The starting design was an antibody Fv modelled against a helix-turn-helix transcriptional regulator from Enterococcus cecorum.

Target: MNGYQKLKELRESKGLSIEEMAKLLGRTPKTYKRIEDGITLITGYNFLKRIKENFPDFDMNELYKS

Starting design: VH: EVQLQQSGAELVKAGASVKLSCPASGLTYSIYLIHWVKQRPEQGLEWIGRILITLGSIKFDPKFQGKATITADTSSNTAYLQLSSLTSEDTAVYYCARESNTSLAYWGQGTTLTVSS VL: DIQMTQSSSSFSVSLGDRVTITCKATEDIKNYQAWYQQKPGSAPRLLISGASKLETGVPSRFSGSGSGKDYTLSITSLQTEDVATYYCQQSRAFPLTFGGGTKLEIK

Residues are numbered sequentially along each chain. All structures and binding effects described here were predicted, and none is an experimental result.

The Fv sat on the target through its heavy chain. In CDR-H1, Y29 lay against target P56, I31 against target N54 and F55, and L33 against target K14. In CDR-H2, L52 and L55 covered target L24, with L55 also reaching target K23, while S57 hydrogen-bonded to target E20. This was the first baseline, the best design so far against which the next was compared.

## Design 1: heavy-chain 55 and 101

Heavy-chain L55->V in CDR-H2 and N101->T in CDR-H3 left predicted affinity about the same. The shorter valine still met target K23 and L24. T101 formed a backbone hydrogen bond to target K14, where asparagine had made no stable contact, but the pair brought no net benefit and neither replacement was kept.

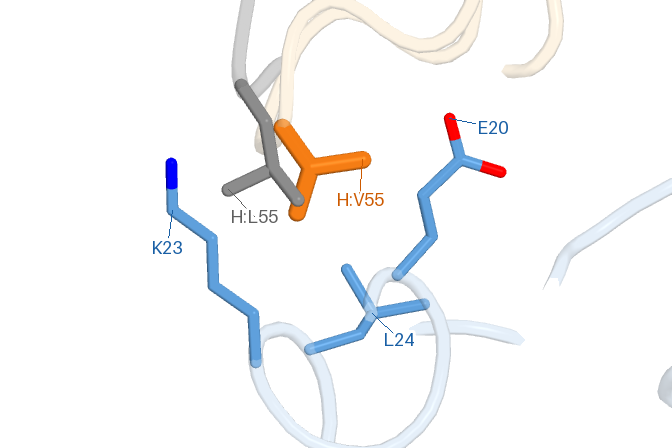
Heavy-chain L55->V near target E20, K23 and L24, with the old side chain gray, the new one orange and target residues blue. Only one of the repeated predictions is pictured each time, with dashes for its possible hydrogen bonds; the discussion ignores those that don't recur across predictions.

## Design 2: heavy-chain 33, 102 and 103, light-chain 96

With heavy-chain L33->F in CDR-H1, heavy-chain T102->D and S103->A in CDR-H3, and light-chain L96->S in CDR-L3, the modelled interface improved. The broader F33 kept the contact with target K14 and added target L16. Heavy-chain T102 had only grazed target S13, whereas D102 formed a salt bridge with target K14. The other two positions had no lasting target contact before or after.

Lysine has a greasy stem and a charged tip, so a ring and a carboxylate plausibly suited it together, although no replacement was tested alone. All four entered the baseline.

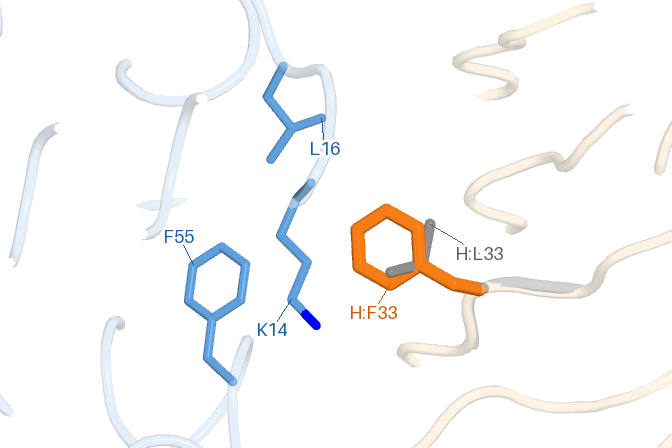
Heavy-chain L33->F near target K14, L16 and F55, with the old binder laid onto the new pose.

## Design 3: light-chain 94

Light-chain F94->L in CDR-L3 ranked worse. Phenylalanine had rested against target K14 and G15, but leucine reached only G15, which also lost its contact with heavy-chain K59. Elsewhere, heavy-chain E99 met target K14, light-chain Y32 hydrogen-bonded to target E9, and light-chain R92 formed a salt bridge with target E12. These gains apparently did not make up for the losses in this setting, and the baseline stood.

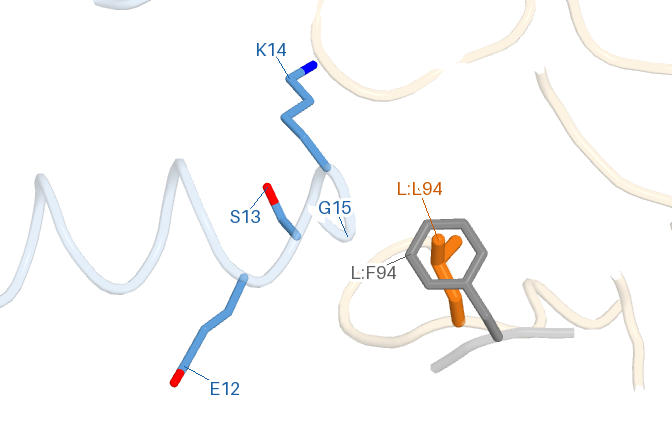
Light-chain F94->L beside target E12, S13, K14 and G15.

## Design 4: heavy-chain 33, 57 and 102, light-chain 32

Predicted affinity was far lower after heavy-chain F33->Y, S57->E and D102->H, one in each CDR, together with light-chain Y32->S in CDR-L1. The complex could not be placed reliably, so only the old contacts offered clues.

Heavy-chain F33 had lain against target K14 and L16, where a hydroxyl might fit poorly. Heavy-chain S57 had bonded to target E20, which a glutamate could repel, and histidine was a poor substitute for the acid paired with target K14. Light-chain Y32 had covered target S13. Any of these changes could have contributed, and all were discarded.

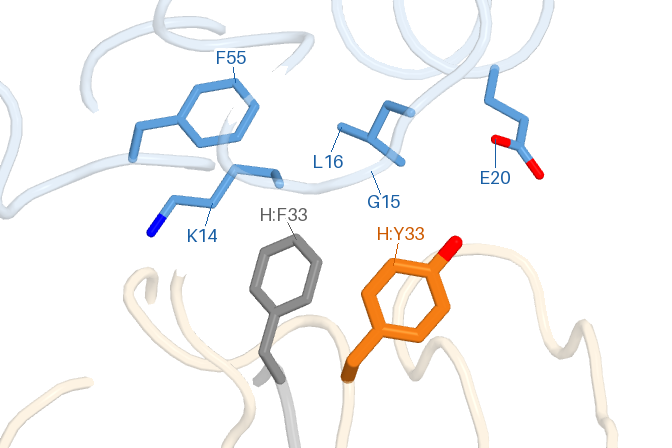
Heavy-chain F33->Y with target K14, G15, L16, E20 and F55.

## Design 5: light-chain 32

The modelled interface deteriorated with light-chain Y32->V alone. Tyrosine had leaned on S13 in a target helix, while valine held no consistent contact, probably because it was too short to span the gap. The baseline kept its tyrosine.

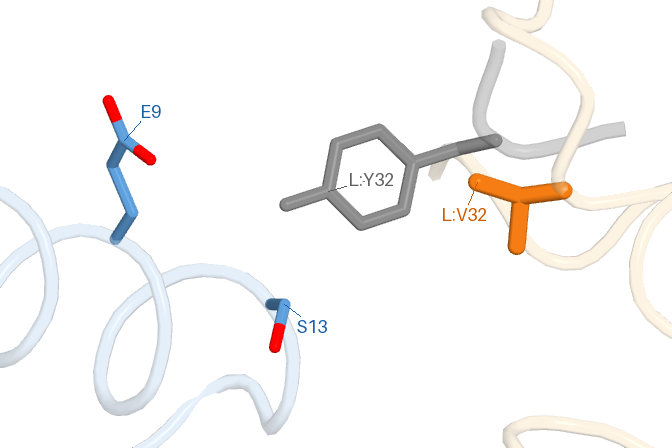
Light-chain Y32->V opposite target E9 and S13.

## Design 6: heavy-chain 100, light-chain 94

Combining heavy-chain S100->F in CDR-H3 with light-chain F94->L gave lower predicted affinity. Serine's hydrogen bond to target D57 became simple contact with a ring, an unpromising partner for a carboxylate. Light-chain L94 again lost target K14, with the same surrounding shifts as in design 3. Since that replacement had already ranked worse alone, the effect of F100 was unclear. Neither was retained.

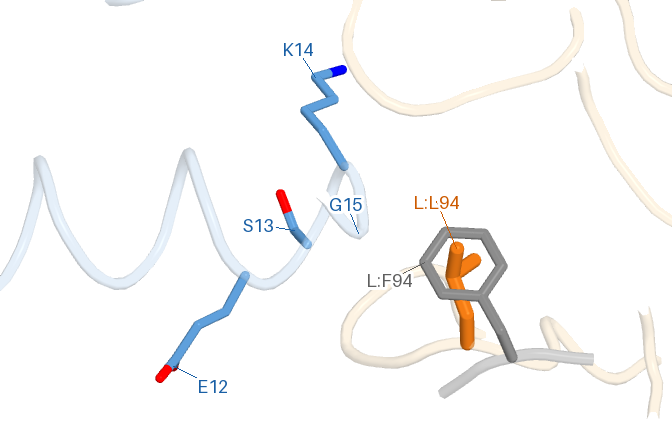
Light-chain F94->L near target E12, S13, K14 and G15.

## Design 7: light-chain 30

Light-chain K30->R in CDR-L1 raised predicted affinity. Lysine had found no regular partner, but arginine formed a salt bridge with target E9, and light-chain Y32 gained a hydrogen bond to the same glutamate. The charge was unchanged, so the benefit probably came from arginine's longer reach and its flat, multi-donor tip. R30 joined the baseline.

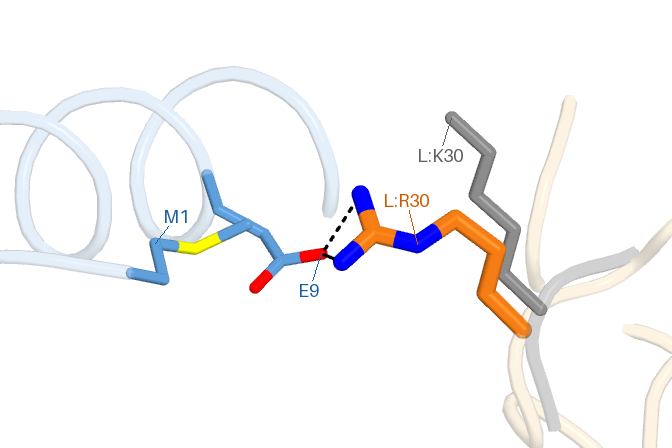
Light-chain K30->R with target M1 and E9.

## Design 8: heavy-chain 31

Heavy-chain I31->V in CDR-H1 ranked level with the baseline. Both side chains touched target N54, and heavy-chain Y29 regained contact with target P56. Isoleucine's extra carbon seemed to matter little, and the replacement was not adopted.

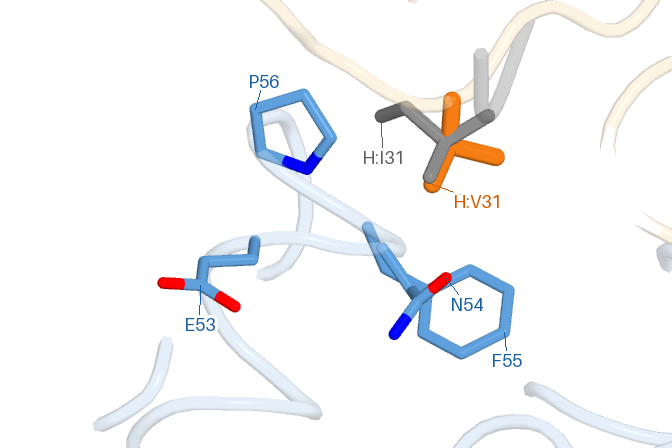
Heavy-chain I31->V near target E53, N54, F55 and P56.

## Design 9: heavy-chain 101, light-chain 94

Heavy-chain N101->G in CDR-H3, paired with light-chain F94->L, ranked better. Asparagine had rested against target D57 and bonded to it through the backbone, whereas glycine made backbone hydrogen bonds to both D57 and target K14. Its flexibility may have helped the loop settle.

Light-chain L94 kept target G15 but gave up target S13 and K14, and heavy-chain K59 lost G15. Meanwhile light-chain R92 formed a salt bridge with target E12, and light-chain R30 nestled against target M1 and E9. The earlier results with L94 pointed toward glycine as the helpful change, but the baseline had since gained R30, so the credit remained uncertain. Both were carried forward.

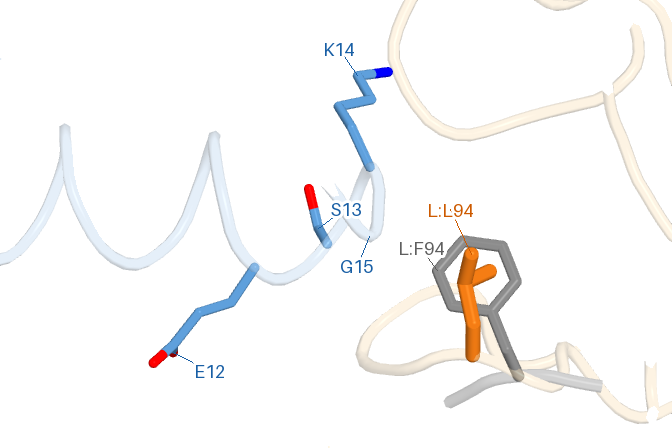
Light-chain F94->L alongside target E12, S13, K14 and G15.

## Design 10: heavy-chain 31, light-chain 92

Predicted affinity fell with heavy-chain I31->T and light-chain R92->N in CDR-L3. Threonine only skimmed target E53, N54 and P56, where isoleucine had sat firmly against N54. Asparagine merely brushed target E12 and S13, losing arginine's salt bridge to E12.

Light-chain R30 picked up a bridge to E12, leaving target M1 and the like-charged target K6, but this evidently did not compensate. Either replacement could have been costly, and both were dropped.

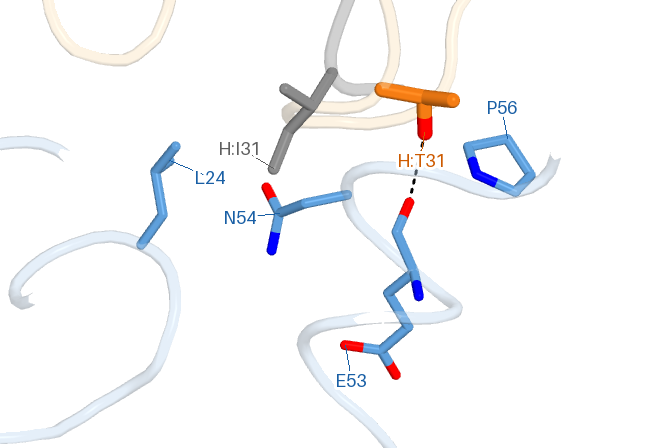
Heavy-chain I31->T with target L24, E53, N54 and P56.

## Design 11: light-chain 32

Light-chain Y32->K ranked far worse. Tyrosine had hydrogen-bonded to target E9 and lain across E9 and S13, while lysine engaged neither, despite a charge complementary to glutamate. Three other light-chain contacts also went: R30's close fit against target E9, R92's bridge to target E12, and L94's contact with target G15. Taken with the valine result, this suggested that the ring supported the whole light-chain patch. The baseline was unchanged.

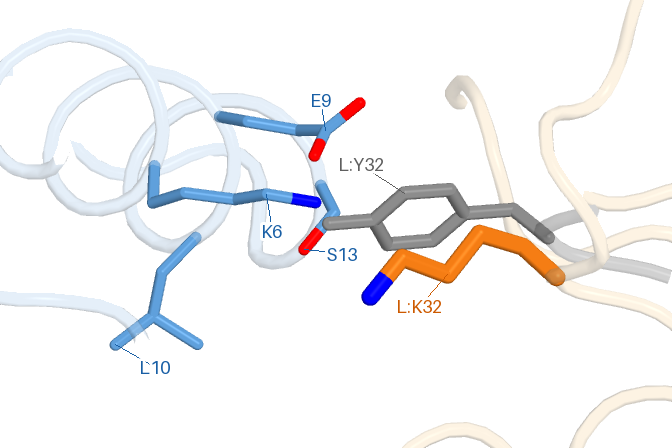
Light-chain Y32->K near target K6, E9, L10 and S13.

## Design 12: heavy-chain 52 and 99

After heavy-chain L52->M in CDR-H2 and E99->P in CDR-H3, the modelled interface deteriorated. Methionine preserved the contact with target L24. Proline, however, could not replace the salt bridge that E99 had been making with target K14, and heavy-chain F33 lost target L16. Removing the acid was the likelier cause, though it was not isolated. Neither replacement was kept.

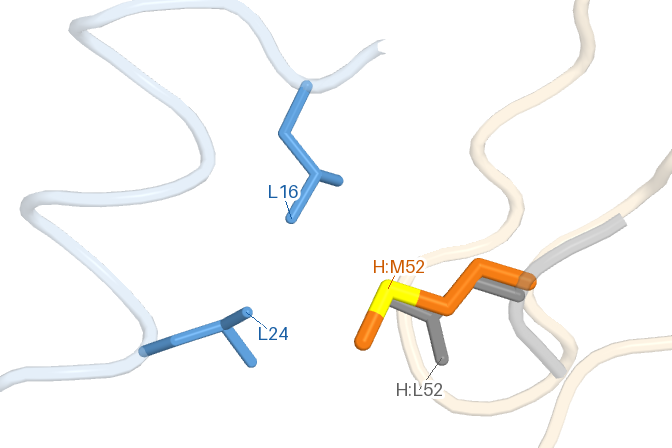
Heavy-chain L52->M beside target L16 and L24.

## Design 13: heavy-chain 31 and 53

Predicted affinity was higher with heavy-chain I31->V and I53->P in CDR-H2. Valine retained target N54 and added target P56, which heavy-chain Y32 now touched too. Light-chain R30 no longer sat close to target K6.

Neither residue at heavy-chain 53 had a persistent target contact. Valine alone had been neutral on an earlier baseline, so proline may have helped by shaping its loop, but the contacts did not establish this. The pair entered the baseline.

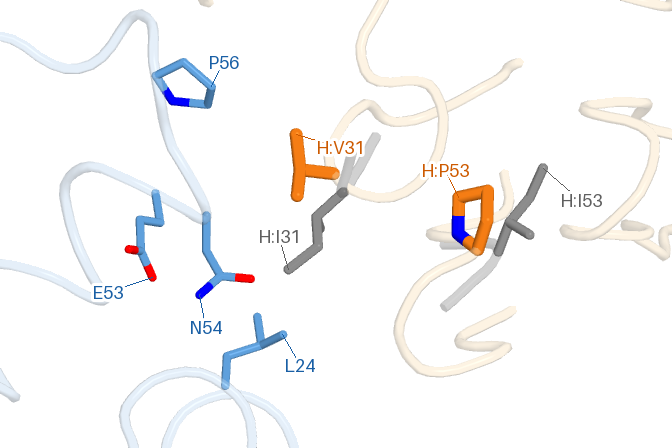
Heavy-chain I31->V and I53->P with target L24, E53, N54 and P56.

## Design 14: heavy-chain 32

Heavy-chain Y32->T in CDR-H1 made no appreciable difference to predicted affinity. Both this position and heavy-chain V31 lost target P56, and light-chain R30 moved back near target K6. The P56 contacts therefore appeared dispensable. The baseline stayed as it was.

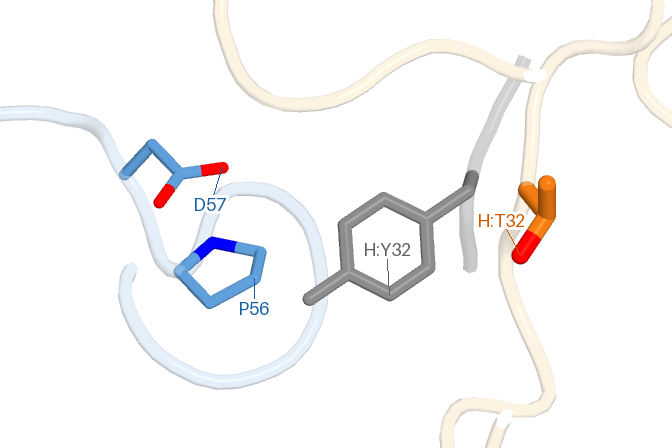
Heavy-chain Y32->T near target P56 and D57.

## Design 15: heavy-chain 32 and 100

The ranking also held steady with heavy-chain Y32->N and S100->A. Heavy-chain N32 and V31 lacked the contacts with target P56, and light-chain R30 again approached target K6. Alanine only grazed target D57, as serine had by this stage, so there was probably little to lose. Neither replacement was adopted.

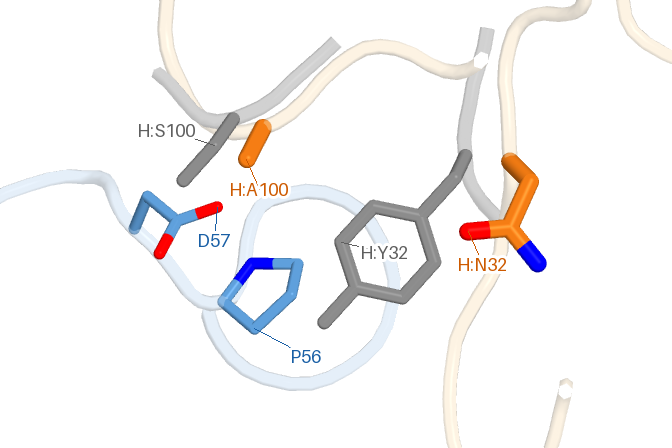
Heavy-chain Y32->N and S100->A with target P56 and D57.

## What the predictions favored

Design 13 was the best overall, ranking far better than the start with a confidently modelled interface. It carried heavy-chain I31->V, L33->F, I53->P, N101->G, T102->D and S103->A, plus light-chain K30->R, F94->L and L96->S.

Final design: VH: EVQLQQSGAELVKAGASVKLSCPASGLTYSVYFIHWVKQRPEQGLEWIGRILPTLGSIKFDPKFQGKATITADTSSNTAYLQLSSLTSEDTAVYYCARESGDALAYWGQGTTLTVSS VL: DIQMTQSSSSFSVSLGDRVTITCKATEDIRNYQAWYQQKPGSAPRLLISGASKLETGVPSRFSGSGSGKDYTLSITSLQTEDVATYYCQQSRALPSTFGGGTKLEIK

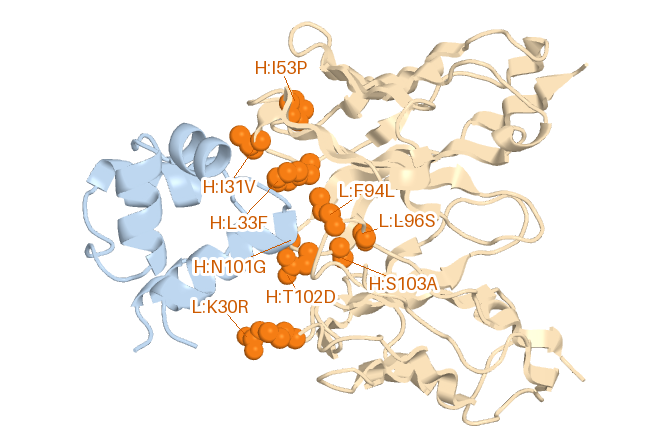
The whole final complex, with the target pale blue, the binder pale orange and side chains that differ from the start as orange spheres.

The predictions favored surrounding target K14 with acids at heavy-chain 99 and 102, phenylalanine at heavy-chain 33, and backbone bonding from glycine at heavy-chain 101. Heavy-chain R50 also bonded to the backbone of target K14 and G15. Target E9 and E12 suited arginines at light-chain 30 and 92, with tyrosine at light-chain 32 spanning target E9 and S13. R30 and this tyrosine had the clearest support from single replacements.

Hydrophobic side chains at heavy-chain 52 and 55 covered target L24, serine at heavy-chain 57 bonded to target E20, and a small hydrophobic residue at heavy-chain 31 met target N54. Heavy-chain 32 tolerated smaller polar residues, while leucine at light-chain 94 depended on its context. The predictions argued against giving up the light-chain Y32 ring and, less directly, against removing the charged partners of target K14 and E12 or placing an acid opposite target E20.